# Shaping a minibinder against a bacterial DUF2442 protein

The target was a bacterial DUF2442 domain-containing protein, possibly a single domain of it. Its site combined strands bearing hydrophobic and acidic side chains with a loop near the C-terminus.

Target sequence: MEAPKAVSVKIDDTSILIELKDGRNLSVPLSWYPRLSKATPEDRADFRLIGGGIGIHWPRLDEDLSIKGFLLGNPDLTRPIETSSP

The starting minibinder, a helical chain of 91 residues: PSFLELLKKVVKGDKKAIYELAKYVEKELGVKIDKKVAEEIMKRAGKDYIAFISIFKRYLRRLVKSKKQEEKLAEILRFMRENEGEPIAAQ

Co-folded model of the target and the binder:
């Protein structure tokens, strides 16, 4: 029922490694987040947890990761939103 | 209702709140938001606050054209992120 929350985050060349408060460990592919994939290690390391760990934000890269969204397997957050015709 | 209160209702799926939130953002940025797109963003976010921020910002970035608008958008997004889970916003 409770949203999963990150307590630690590490980033290597291919993955975002997230430890959750409930003891689970996640490996999030960097390829799902093109801005992270193309970033320097220094810019990747400049992140902060938001909402007590329900999300991760990279200010210099303007990227957000939802822990819940990743667990649901939803990379579709990157797909364009279709607009209505006038 | 304050911007933060509208945002909380939107994340819970309140259709009235998404229209009011969109109206607020239109005024602040000087853009026009398609109401059907705003509803789609709310649905796609699936009651996930972080997902809503992520999808909404990508749509809004397509609408802003000037540096001033981009700066105002950045302020709105920062406010949304900084107030998630922490009560800071005043009326």
């Amino acid at each position: 029922m409770e949203a999963p929350k990150a307590v630690s985050v590490k980033i290597d060349d291919t993955s975002i490694l997230i430890e959750l408060k409930d003891g689970r460990n996640l490996s999030v592919p960097l390829s799902w987040y093109p801005r992270l994939s193309k970033a320097t290690p220094e810019d990747r390391a400049d992140f902060r947890l938001i909402g007590g760990g329900i999300g991760i934000h990279w200010p210099r890269l303007d990227e957000d990761l939802s822990i819940k969204g990743f667990l649901l397997g939803n990379p579709d957050l990157t797909r364009p939103i279709e607009t209505s015709s006038p | 209702p304050s911007f933060l209160e509208l945002l909380k209702k939107v994340v819970k799926g309140d259709k009235k709140a998404i229209y009011e939130l969109a109206k607020y953002v239109e005024k602040e940025l000087g853009v026009k938001i398609d109401k059907k797109v705003a509803e789609e963003i709310m649905k796609r976010a699936g009651k996930d606050y972080i997902a809503f921020i992520s999808i909404f910002k990508r749509y809004l970035r397509r609408l802003v054209k000037s540096k001033k608008q981009e700066e105002k958008l950045a302020e709105i997004l920062r406010f949304m992120r900084e107030n998630e889970g922490e009560p800071i916003a005043a009326q």

All structures and outcomes came from comparing computer predictions, and none was measured. Each design was judged against the parent sequence, the best found up to that point. Mutations always refer to the binder.

## Helix 5 and the rim of the site

E84Q left the ranking essentially unchanged and was not kept. The glutamate in helix 5 had hydrogen-bonded to the backbone of target G51, whereas glutamine only grazed target I50 and I54. That bond apparently contributed little.

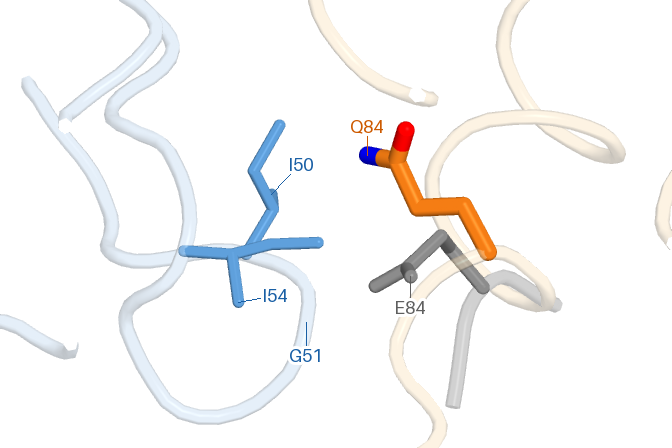
E84Q near target I50, G51 and I54, with the old side chain in gray, the new one in orange and target residues in blue. Only one of the repeated predictions is pictured each time, with dashes for its possible hydrogen bonds; the text follows the consensus of the predictions, so the two can differ.

P87V ranked higher and gave the new parent sequence. Neither residue made steady contact with the target, but binder E84 gained a salt bridge to target R48 and packing against target I50. Binder R81 lost its salt bridge to target D62 and approached the like-charged target R48. Proline strains helices, so replacing it may have let helix 5 settle differently.

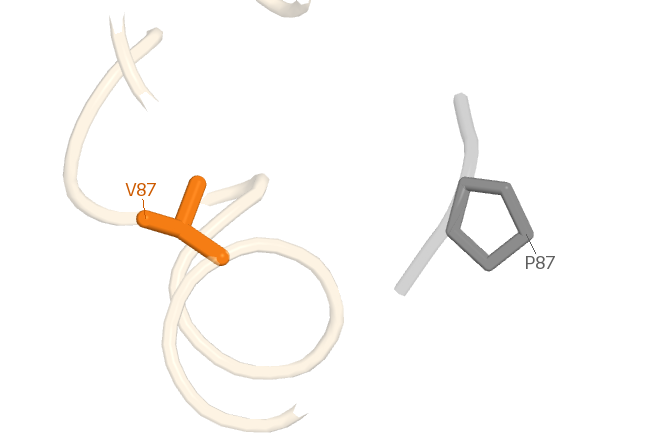
P87V, with the old binder laid onto the new pose and no target residue close enough to draw.

## Helix 4 and its neighbors along the strands and loop

With I50Q+I88S, predicted affinity fell sharply. Binder I50, in helix 4, had rested against target I50, I54, G55 and S66, while binder I88 met target I54. The mutant could not be placed reliably. Polar side chains probably suited this hydrophobic patch poorly, though the two effects could not be separated.

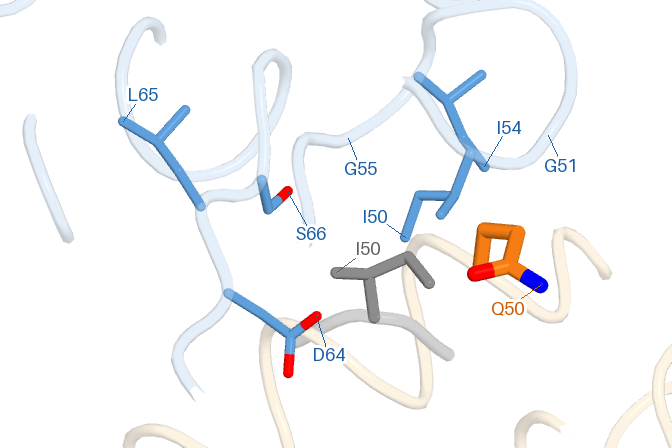
I50Q among target I50, I54, G55, D64, L65 and S66.

R44Y+A51S+R58N+I88Q ranked far lower. In the parent sequence, binder R44 and R58 hydrogen-bonded to the target loop's backbone, binder A51 lay against target L77, and binder I88 against target I54. No dependable binding arrangement remained, perhaps because the hold on both loop and strands was disturbed.

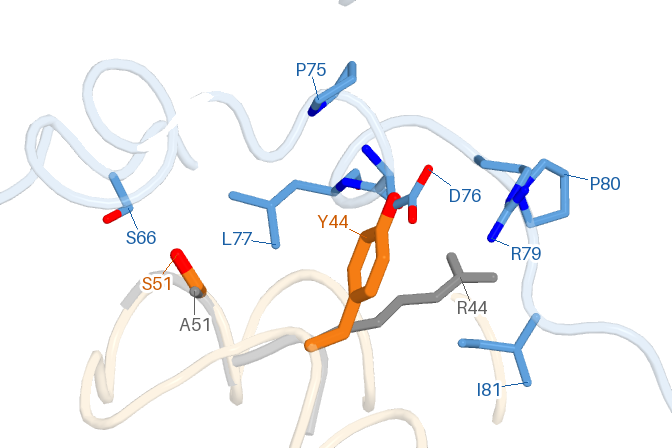
R44Y and A51S laid onto the earlier pose, near target D76, L77, R79 and I81.

The modelled interface improved with D34P+I53Y+R62K+I76L, and all four mutations were carried forward. Binder Y53 packed against target D64, which isoleucine had only brushed. Binder K62 gave up arginine's hydrogen bond to the backbone of target I81, while binder P34 and L76 had no steady target contact. In helix 3, binder E40 now met target I81, and binder R44 gained bonds to the backbone of target L77 and P80. The broader aromatic side chain may have helped, but no single mutation could be credited.

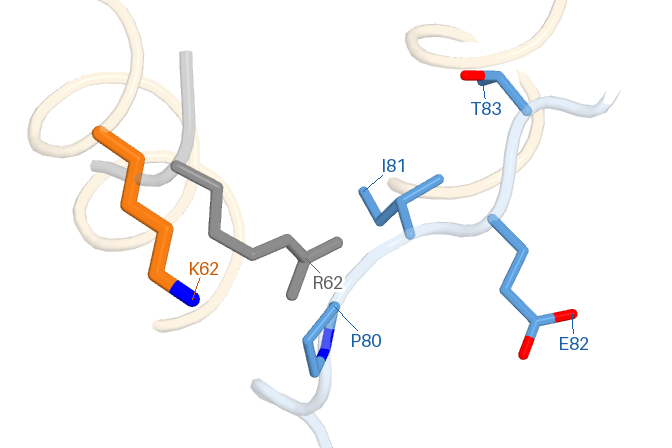
R62K beside target P80, I81, E82 and T83.

Y53K+Y59W was computed to be unfavorable. The lysine replaced packing against target D64 with a salt bridge, and the tryptophan made fuller contact with target I81. However, binder I50 lost contact with target G55 and D64, and binder R44 lost its bond to target L77. Attractive local gains may have been outweighed by losses elsewhere.

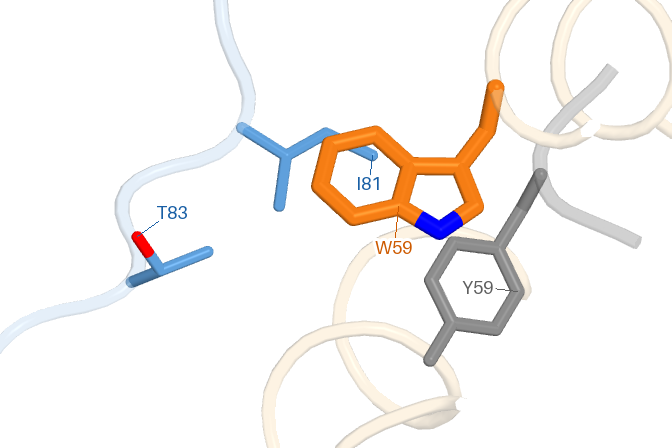
Y59W beside target I81 and T83.

Predicted affinity fell with D48E, in the loop before helix 4. Both acids hydrogen-bonded to target S66 and lay against target K68, but binder I50 lost its contact with target L65. The extra methylene may have nudged the adjoining helix out of position.

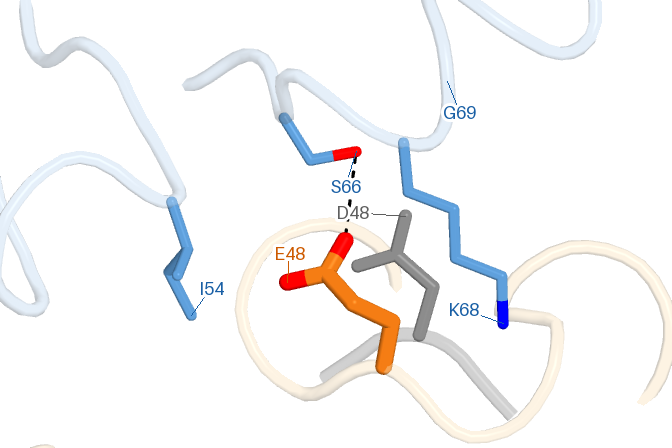
D48E near target I54, S66, K68 and G69.

S54A+L76I ranked level with the parent sequence, which was retained. Binder S54 had packed against target D64 and hydrogen-bonded to its backbone, while alanine only skimmed target D64 and T78. Binder position 76 had no steady target contact either way. The serine's bond therefore seemed dispensable.

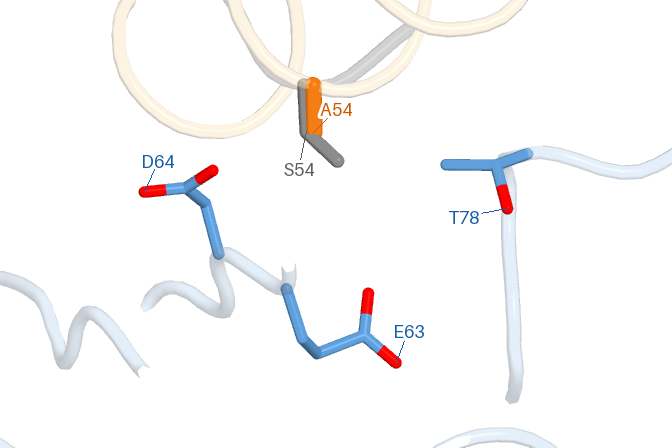
S54A near target E63, D64 and T78.

## Around the target's acidic strand

The modelled interface deteriorated severely with I50S+R81M. Binder I50 had nestled among target I50, I54, G55 and D64 to S66, while binder R81 formed a hydrogen bond with target H57 and a salt bridge with target D64. The mutant had no reliable placement, plausibly because it lacked both hydrophobic bulk and a complementary charge.

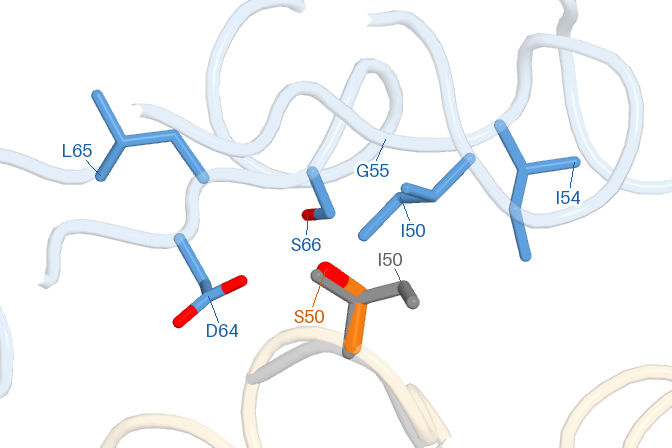
I50S laid onto the earlier pose, among target I50, I54, G55, D64, L65 and S66.

Y53K+R81A was computed to be strongly unfavorable. The lysine again paired with target D64, but alanine lost the arginine's links to target H57 and D64. Y53K had accompanied a smaller decline earlier, which suggested that binder R81 mattered, although neither mutation was tested alone.

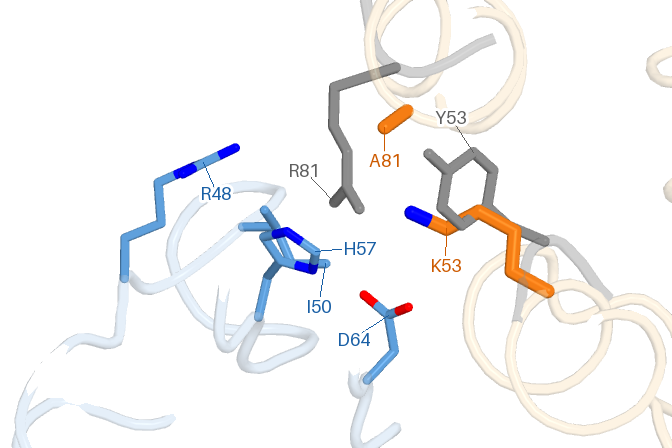
R81A and Y53K near target R48, I50, H57 and D64.

Predicted affinity rose with K57R+G85N, and both mutations entered the parent sequence. Like the lysine before it, binder R57 formed salt bridges with target D62 and D64 and bonded to the backbone of target D62. Binder N85 lightly touched target G51, and nearby binder R81 and E84 gained packing against target H57 and I50, respectively. Arginine's broad charged group may have fitted the acids better, or replacing glycine may have steadied helix 5.

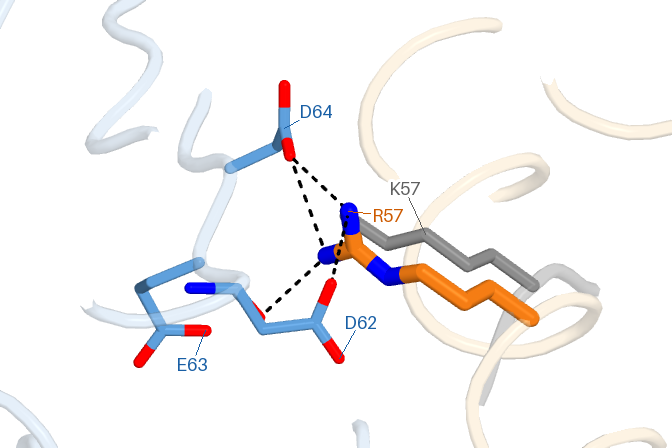
K57R beside target D62, E63 and D64.

R58S ranked lower. The arginine in helix 4 had reached target D62 with a salt bridge and a backbone hydrogen bond, and leaned on target R35 and T78. Serine kept only the contact with target T78. The longer side chain's interactions apparently outweighed any repulsion from target R35.

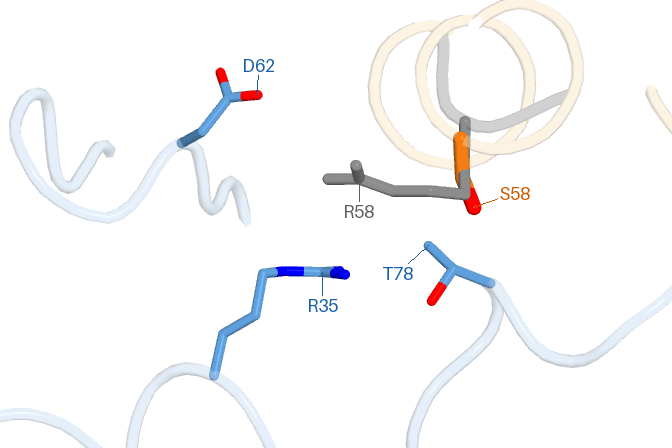
R58S near target R35, D62 and T78.

## The target's loop and the start of helix 4

R44E caused a steep fall in predicted affinity. From helix 3, the arginine had hydrogen-bonded to the backbone of target L77, R79 and P80, and with glutamate no trustworthy arrangement emerged. An acid might seem a better neighbor for target R79, but it cannot donate hydrogen bonds to backbone carbonyls, which was probably the more important role.

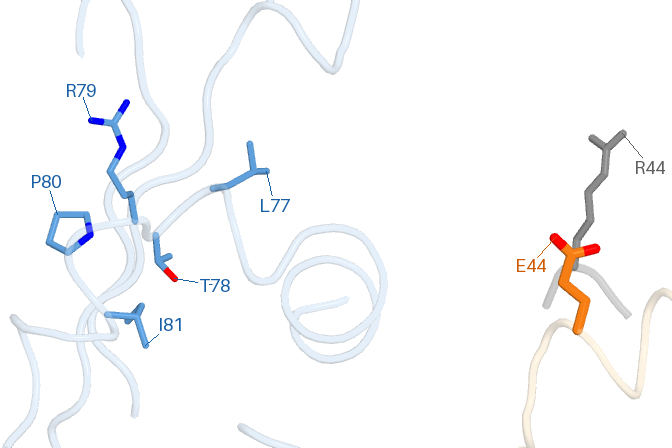
R44E beside the target loop from L77 to I81.

S54A on its own was computed to be neutral and was not adopted. In this parent sequence, serine only grazed target E63, D64 and T78, and alanine made similarly faint contact. As before, the hydroxyl appeared to add little.

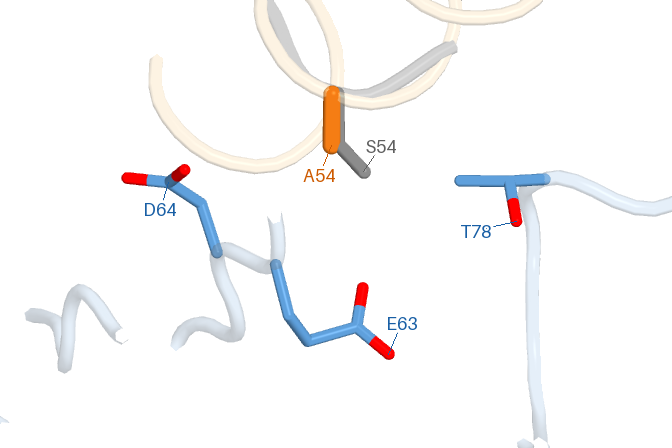
S54A beside target E63, D64 and T78.

I50T+I55G ranked much lower. Threonine kept only the packing against target S66, glycine lost the contact with target L77, and the binder shifted on the site. Reduced hydrophobic contact was a likely cause, and glycine may also have loosened helix 4.

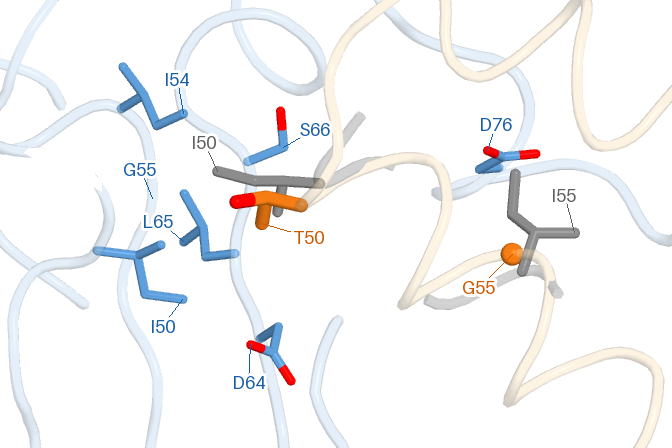
I50T and I55G near target I50, I54, D64, L65, S66 and D76.

With I55L, the modelled interface deteriorated. Both isomers lay against target L77, so that contact did not explain the result. Binder R58, however, traded its bonds to target D62 for a salt bridge with target E63, suggesting that side-chain shape influenced the neighboring polar network.

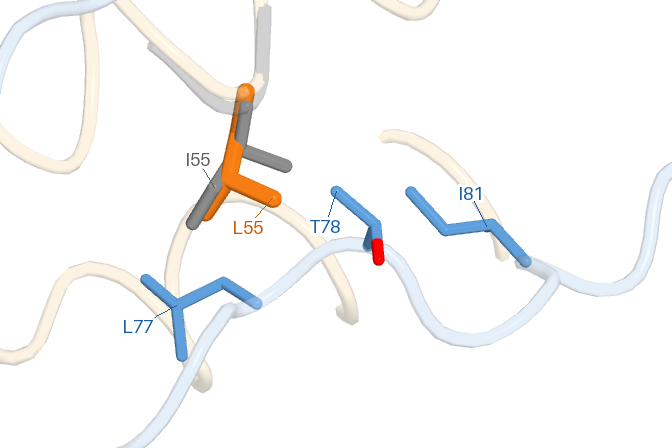
I55L near target L77, T78 and I81.

## The interface as a whole

The best design carried D34P+I53Y+K57R+R62K+I76L+G85N+P87V. It ranked far higher than the start, and its interface was predicted with confidence.

Its sequence: PSFLELLKKVVKGDKKAIYELAKYVEKELGVKIPKKVAEEIMKRAGKDYIAFYSIFRRYLRKLVKSKKQEEKLAELLRFMRENENEVIAAQ

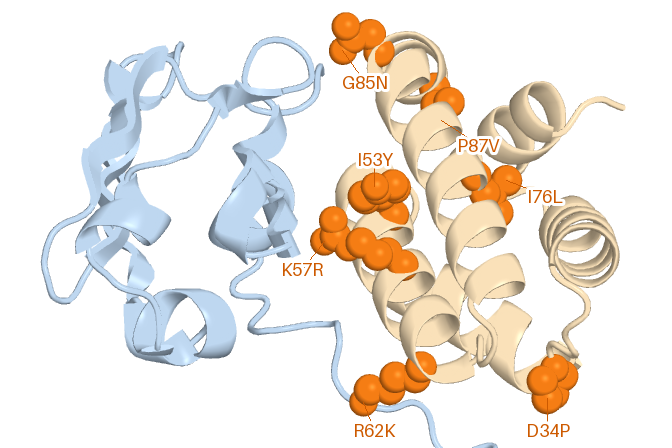
The final complex, with the target in pale blue, the binder in pale orange and side chains that differ from the start as orange spheres.

The predictions favored a hydrophobic center, with binder I50 against target I50, I54 and L65, binder I88 against target I54, and isoleucine rather than leucine at binder position 55 against target L77. Every design that made binder position 50 polar ranked far lower, though each also carried another mutation.

Around that center, they favored arginines: binder R44 for the target loop's backbone, and binder R57, R58 and R81 for target D62 and D64. Aspartate was preferred to glutamate at binder position 48, and valine to proline at 87. Binder Y53, R57 and N85 were supported only as parts of combined changes, while positions 54 and 84 tolerated the mild substitutions tried.

The predictions argued against shrinking the hydrophobic side chains or making them polar, and against removing a well-connected arginine merely because a positive target residue lay nearby.